# Tuning a minibinder against Alba

The starting design is a 72-residue helical minibinder, modelled with its first helix lying against the DNA/RNA-binding protein Alba from a Candidatus Pacearchaeota archaeon.

Target: MEQSDKTQQPPSNKEEQQKPKEKIDNNVILIGSKPLINYIRSISVQLTIKKSTEVIIRSRGKFISKAVDIVEIARRKFLEKEGIKIKNIKISSEEFEKEGRKVNVSAMDIILGR

Starting design: QRERLRAMRRFLRRMRRFNRNLPRIFREYLGDDADPEEVAAAAAQNRRMFRELERALDAEDAELFERVLERY

The predicted pose of the binder on its target:
């Protein structure tokens, strides 16, 4: 049983969670089942057209290795002349409740930028 | 606005080149996990998107360009 969506909790800075949910500042790309090319395109748009200073590639569980492939293909084969670097990598475990039981899933953020 | 369109033209050129090399790139990184039919379908979808993006650039319409990208 997951509660994160019910509270619509503001971030520790609440206006950021609440206000930006449209297209927001959302420089976060969550990796899922779409083709790799879709994610590579999204990264490239964020960094070269929208000129975001950073983009965060977020993944969980089985999608973690896919996120690494996406990042490396984008960085080395599409954006090689743009000076894009992996600025940070964060790994964690995320706990959520499913049917009264706590479950953990591995998670990773890769932060790309110049 | 002209700088934005120049960036969009450069992006489209890069994406076309990338798309032409998609089978090789995905084989290099994914090996046997690269399904040729999925790669071909992705490449075909990209070619459809490129036609729409090119029309947006011919019209110098950056907002249309972004709308096309969001749809795909």
């Amino acid at each position: 049983m997951e509660q994160s969506d019910k509270t619509q909790q503001p971030p520790s800075n609440k206006e950021e969670q609440q206000k930006p949910k449209e297209k927001i500042d959302n420089n976060v790309i969550l990796i899922g089942s779409k083709p790799l090319i879709n994610y590579i395109r999204s990264i490239s748009v964020q960094l070269t057209i929208k000129k975001s200073t950073e983009v965060i590639i977020r993944s969980r569980g089985k999608f973690i290795s896919k996120a690494v492939d996406i990042v490396e293909i984008a960085r080395r084969k599409f954006l090689e002349k743009e000076g894009i670097k992996i600025k940070n990598i964060k790994i964690s475990s995320e706990e959520f409740e499913k049917e009264g039981r706590k479950v953990n899933v591995s998670a990773m953020d890769i932060i790309l930028g110049r | 606005q002209r700088e934005r369109l120049r960036a969009m033209r450069r992006f489209l050129r890069r994406m076309r080149r990338f798309n032409r090399n998609l089978p090789r790139i995905f084989r290099e990184y994914l090996g046997d996990d690269a399904d040729p039919e999925e790669v071909a379908a992705a490449a075909a979808q990209n070619r459809r998107m490129f036609r729409e993006l090119e029309r947006a650039l011919d019209a110098e319409d950056a907002e249309l360009f972004e709308r096309v990208l969001e749809r795909y």

The first helix meets two target helices, one bearing L36 to I49 and the other D69 to F78, while later binder segments reach target R41. All structures and binding effects here are computed, not measured.

Each candidate carries mutations to the parent sequence, the best binder so far, and replaces it only where stated.

## 1. Q1→S and E37→A

Neither binder residue has a steady target contact. Do these mutations weaken binding?

Result: No, predicted binding is unchanged. Both replacements also stay clear of the target.

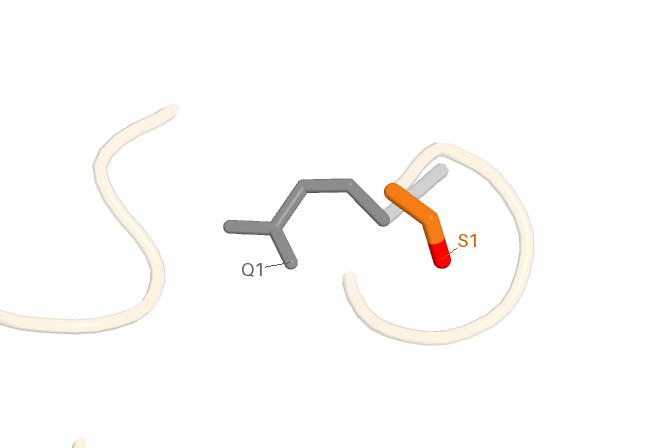
Q1→S, with no target residue near enough to draw; close-ups show old side chains gray, new ones orange and target residues blue. Throughout, dashed lines are the polar contacts of just the one model drawn; the text follows the consensus of the predictions, so the two can differ.

## 2. F26→W and E28→Q

In the first helix, F26 touches target L36 and I73, and E28 forms a salt bridge with target K77. Are these mutations beneficial?

Result: No, they are predicted to be inconsequential. W26 additionally reaches target I37 and I40, while Q28 hydrogen-bonds to K77. Extra packing might offset the lost charge pair, or neither may matter much.

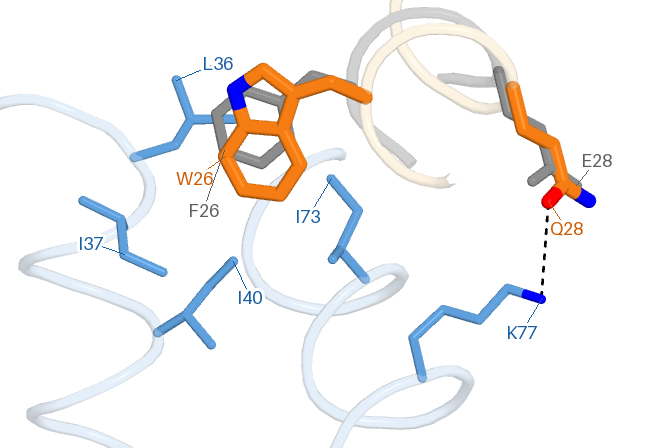
F26→W and E28→Q with target L36, I37, I40, I73 and K77.

## 3. Y29→F and D33→R

Y29 rests on target E72, I73 and K77 and hydrogen-bonds to R76. Loop residue D33 has no steady contact. Does this candidate retain, exceed or fall short of the parent's binding?

Result: It exceeds it in the prediction and becomes the parent sequence. F29 trades the hydrogen bond for packing against R76, and R33 forms a salt bridge with target D69. Putting a positive charge near that acid plausibly helps.

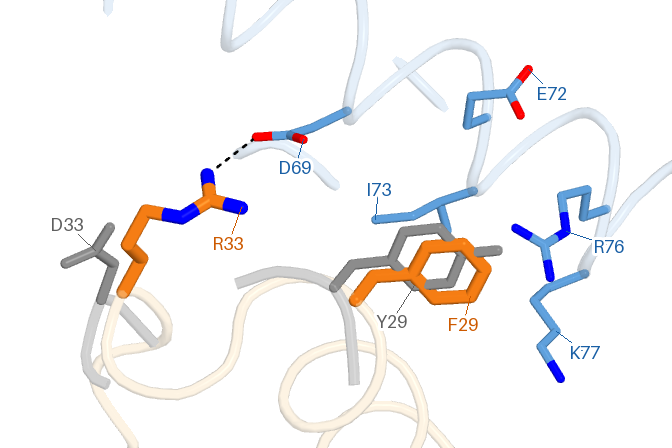
Y29→F and D33→R with target D69, E72, I73, R76 and K77.

## 4. M15→F and A42→T

M15 lies against target R41 and F78, while A42, in the second helix, grazes target I37. Do these mutations undermine what the parent does well?

Result: No, they build on its predicted binding, and both are carried forward. F15 keeps methionine's partners and adds I37, which T42 also packs against. Fuller coverage of this hydrophobic side chain may explain the gain, though either mutation could be responsible.

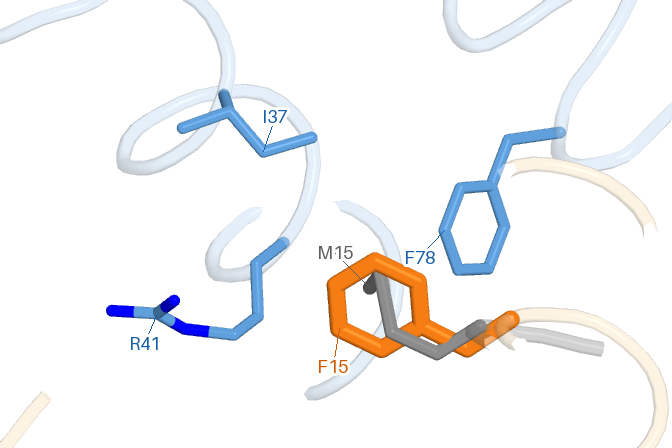
M15→F with target I37, R41 and F78.

## 5. R10→L and F29→Y

R10 has no steady partner, and F29 touches target E72, I73, R76 and K77. Is this candidate worth synthesizing for tighter binding?

Result: Probably not; predicted binding looks unchanged. L10 stays free and Y29 restores the hydrogen bond to R76. Either ring seems acceptable, pointing to R33 as the likelier source of candidate 3's gain.

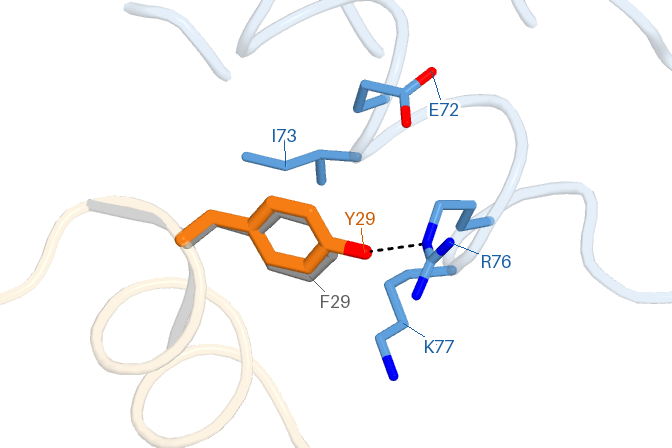
F29→Y with target E72, I73, R76 and K77.

## 6. F18→M and E28→Y

F18 sits among target I37, I40, I73, K77 and F78, and E28 pairs with K77. Do these mutations make a weaker binder?

Result: Yes, it is predicted to be weaker. M18 reaches only F78, and Y28 gives up the salt bridge and merely brushes target R76. Since candidate 2 tolerates losing that bridge, the missing ring is the likelier cause.

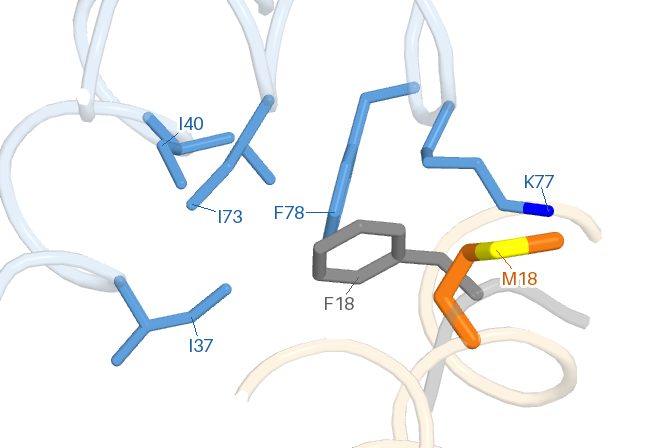
F18→M with target I37, I40, I73, K77 and F78.

## 7. L30→H and Y72→F

L30 touches target L36 and D69. The binder's terminal Y72 makes a backbone hydrogen bond with target R41. Do these mutations benefit engagement?

Result: No, they are predicted to be detrimental. F72 keeps the bond, but H30 loses L36, and the bridge from binder R33 to D69 disappears. Polar histidine probably suits this spot less well than leucine.

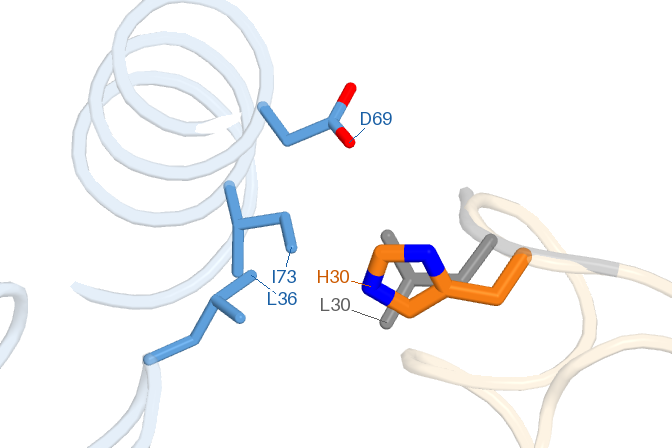
L30→H with target L36, D69 and I73.

## 8. F11→Y and I25→M

F11 nestles against target S44, V45, I49 and F78, and I25 leans on target K77. Does this candidate match, beat or trail the parent?

Result: Its predicted binding trails far behind. Y11 keeps the same partners and M25 adds target I73, so their contacts do not explain the drop. Burying tyrosine's hydroxyl could be costly, but M25 cannot be excluded.

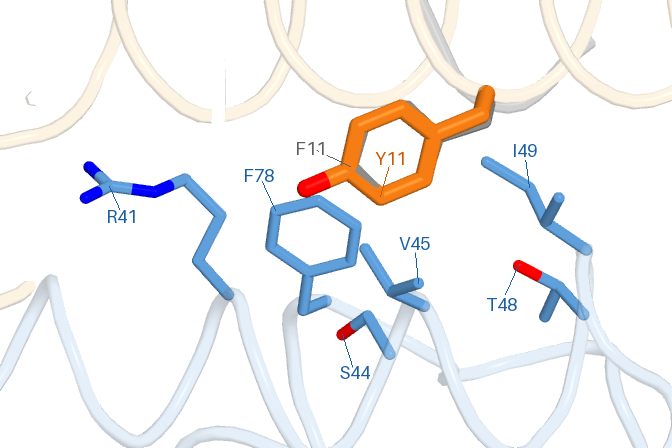
F11→Y with target R41, S44, V45, T48, I49 and F78.

## 9. R14→T and L30→I

R14 lies along target F78, L79 and E82, forming a salt bridge with the last. L30 touches target L36 and D69. Do these mutations undermine the parent's binding?

Result: No, the candidate is predicted to keep pace. T14 retains only F78, suggesting the bridge is dispensable. I30, still hydrophobic, preserves both of leucine's contacts.

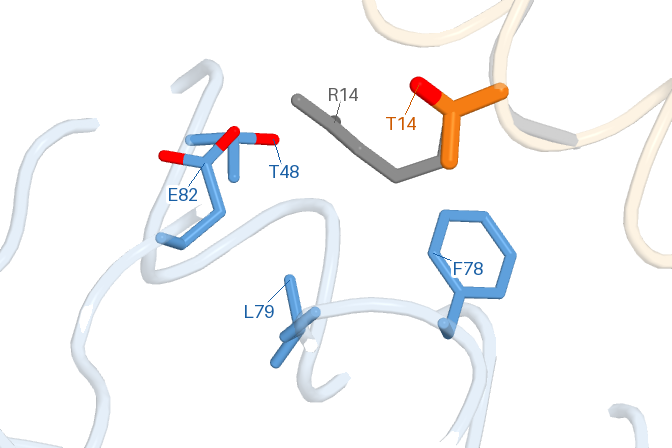
R14→T with target T48, F78, L79 and E82.

## 10. F15→M and R47→K

F15 covers target I37, R41 and F78, whereas R47 has no steady contact. Is this candidate worth making for tighter binding?

Result: No, it is predicted to bind worse. M15 loses I37 and K47 stays free. This near reversal of candidate 4 suggests that the ring at 15 matters even with T42 present.

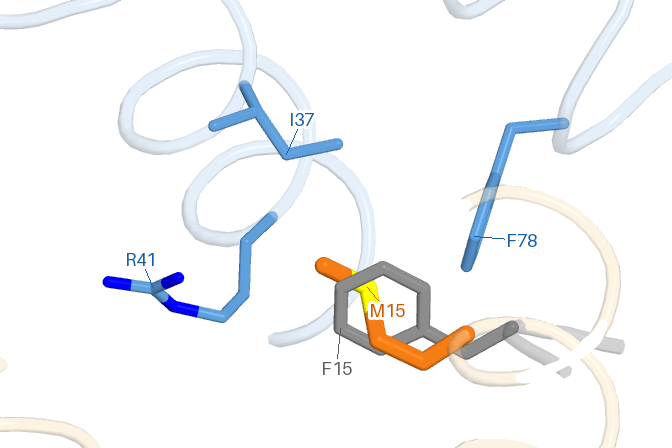
F15→M with target I37, R41 and F78.

## 11. M8→F and F18→I

M8 touches target I49, and F18 spans both target helices. Do these mutations weaken binding?

Result: Yes, by a large predicted margin. F8 keeps I49, but I18 holds only target F78. A shorter, branched side chain probably cannot fill the ring's space, though F8 may share the blame.

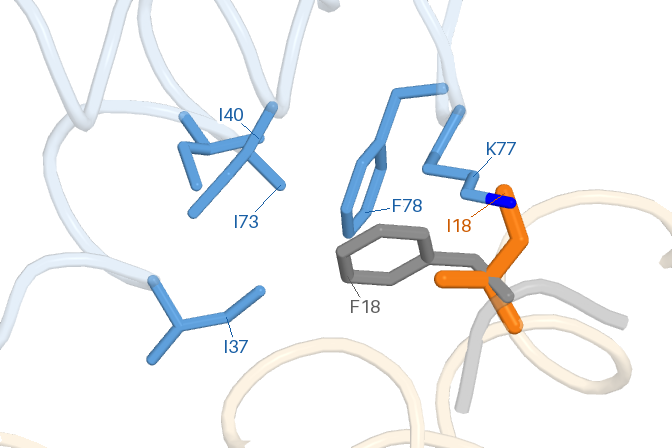
F18→I with target I37, I40, I73, K77 and F78.

## 12. E3→D and R10→S

Both residues are in the first helix, without steady partners. Can these mutations be considered beneficial?

Result: No, their predicted effect is negligible. Neither replacement engages the target.

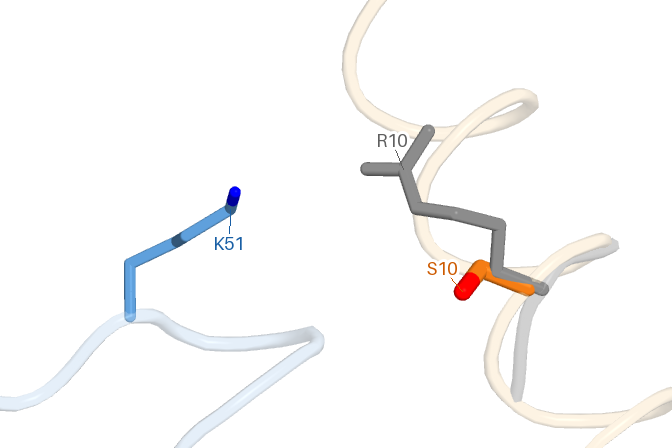
R10→S with target K51.

## 13. F26→Y and M49→N

F26 now touches target I40 and I73, and the binder's M49 rests on target R41. Is the parent's binding retained, exceeded or missed?

Result: It is predicted to be retained. Y26 keeps I73 and hydrogen-bonds to the backbone of target I37, perhaps compensating for losing I40. N49 leaves R41, suggesting that contact is peripheral.

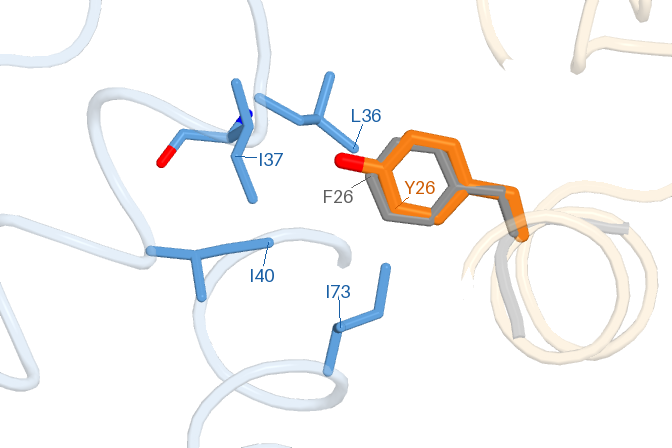
F26→Y with target L36, I37, I40 and I73.

## 14. R10→G and R13→E

Neither arginine steadily contacts the target. Do these mutations erode the parent's performance?

Result: No, predicted binding holds. Both replacements stay off the interface, and neither the charge reversal nor glycine's tendency to loosen helices shows a cost.

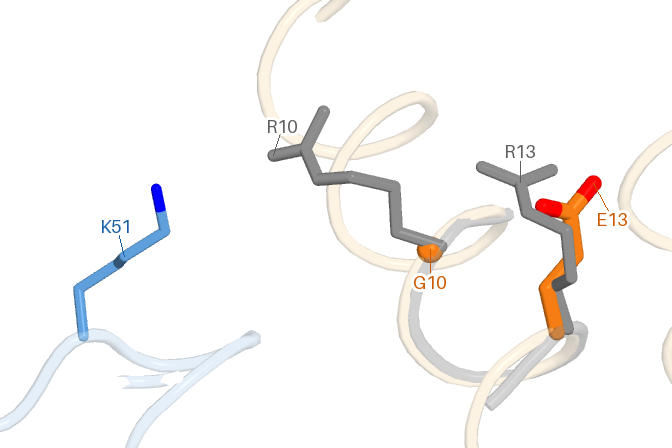
R10→G and R13→E with target K51.

## 15. F15→L and F18→I

Both rings touch target I37 and F78; F15 also meets R41, and F18 meets I40, I73 and K77. Does this candidate merit synthesis for tighter binding?

Result: No, it is expected to bind far worse. Both replacements lose I37, and I18 also loses I40 and I73. Hydrophobicity without the rings' reach appears insufficient.

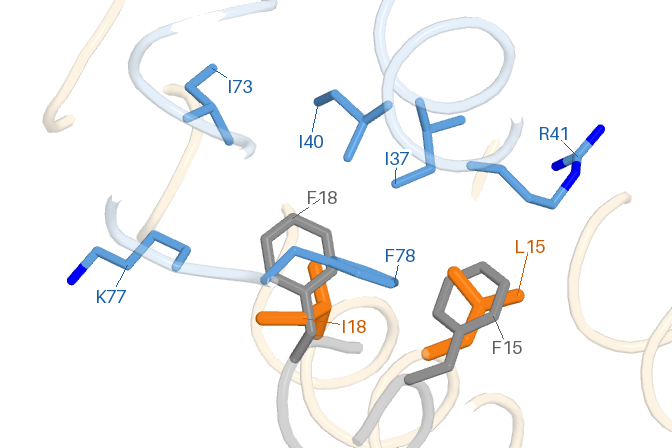
F15→L and F18→I with target I37, I40, R41, I73, K77 and F78.

## 16. F11→T and L30→Q

F11 contacts target S44, V45, I49 and F78, while L30 contacts target L36 and D69. Is the resulting binder weaker?

Result: Yes, much weaker in the prediction. T11 hydrogen-bonds to target T48 but keeps only I49 of its old partners, and Q30 just skims leucine's. One hydrogen bond seemingly cannot repay lost packing at two sites.

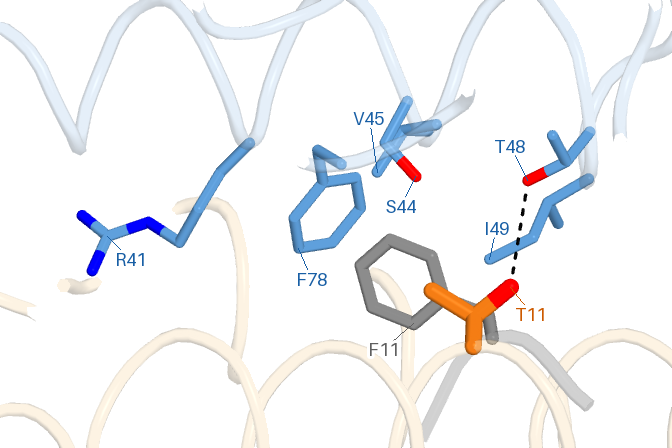
F11→T with target R41, S44, V45, T48, I49 and F78.

## 17. A7→G and F15→L

A7 grazes target T48, I49 and K51, and F15 covers target I37, R41 and F78. Do these mutations help engagement?

Result: No, they are predicted to harm it. G7 makes no steady contact, and L15, like methionine, misses I37. That shared loss is a likely cause, although glycine may also loosen the helix.

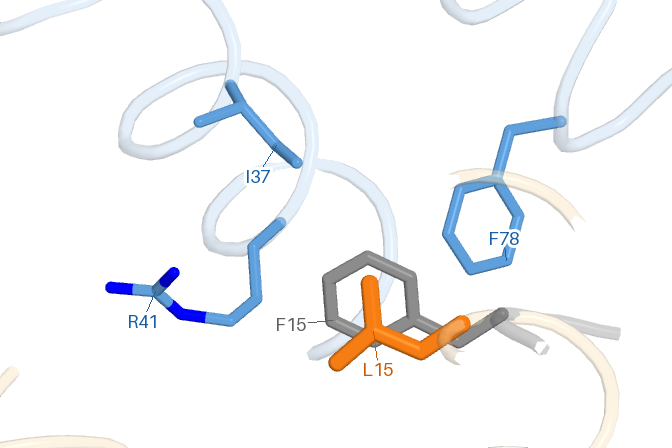
F15→L with target I37, R41 and F78.

## 18. L69→V and Y72→M

The binder's L69, in the third helix, packs against target R41, with which Y72 makes a backbone hydrogen bond. Does this candidate equal, surpass or lag the parent?

Result: It roughly equals it in predicted binding. M72 only brushes target N38 and R41, but V69 touches R41 and V45 and takes over the backbone bond, which may compensate.

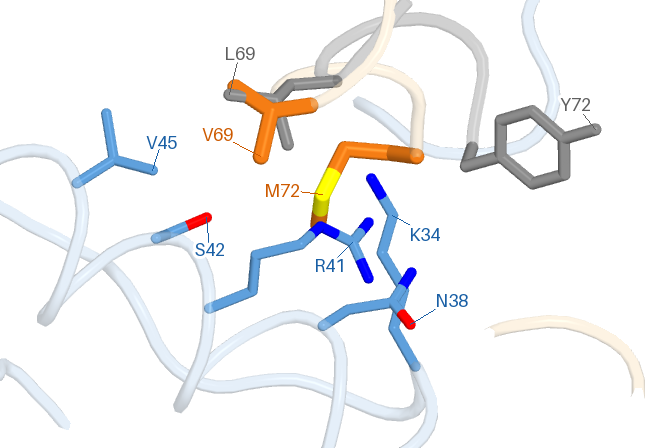
L69→V and Y72→M with target K34, N38, R41, S42 and V45.

## 19. R10→L and R24→K

R10 has no steady partner, and R24 sits near the similarly charged target K77. Do these mutations undercut the parent?

Result: No, predicted binding stays level. Neither replacement makes a steady contact, so any repulsion from R24 seems minor.

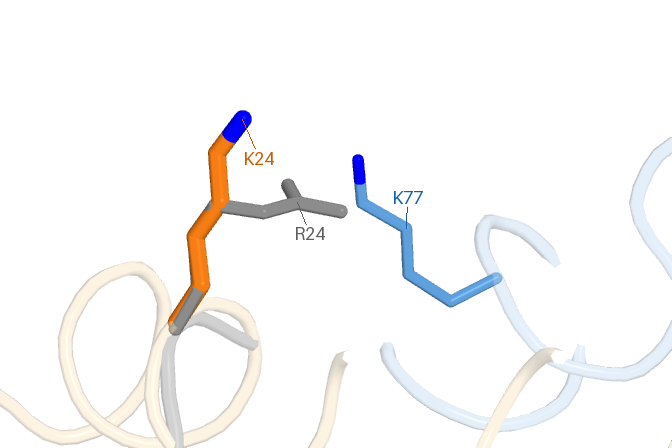
R24→K with target K77.

## What Alba wants from a binder

The best design is candidate 4, carrying Y29→F, D33→R, M15→F and A42→T. It is predicted to bind far better than the start, with a confidently modelled interface.

Final design: QRERLRAMRRFLRRFRRFNRNLPRIFREFLGDRADPEEVAATAAQNRRMFRELERALDAEDAELFERVLERY

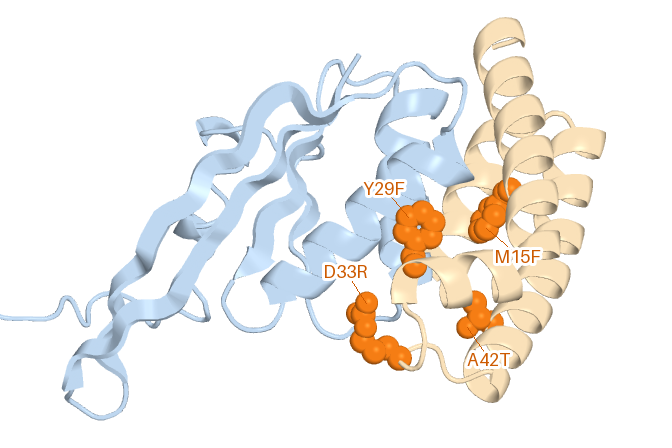
The final complex, with the target pale blue, the binder pale orange and side chains that differ from the start as orange spheres.

The predictions favor phenylalanines at binder positions 11, 15 and 18, covering target V45, I49, I37, I40, I73 and F78. They also favor leucine or isoleucine at 30 against target L36, and arginine at 33 opposite target D69. T42 adds packing on target I37, though its own contribution is untested.

Positions 26 and 29 accept more than one aromatic side chain. Binder positions 10, 13, 14 and 24 tolerate the changes tried, and the salt bridges to target K77 and E82 appear optional.

With the caveat that mutations come in pairs, the predictions argue against non-aromatic residues at 15 and 18, tyrosine or threonine at 11, and polar side chains at 30.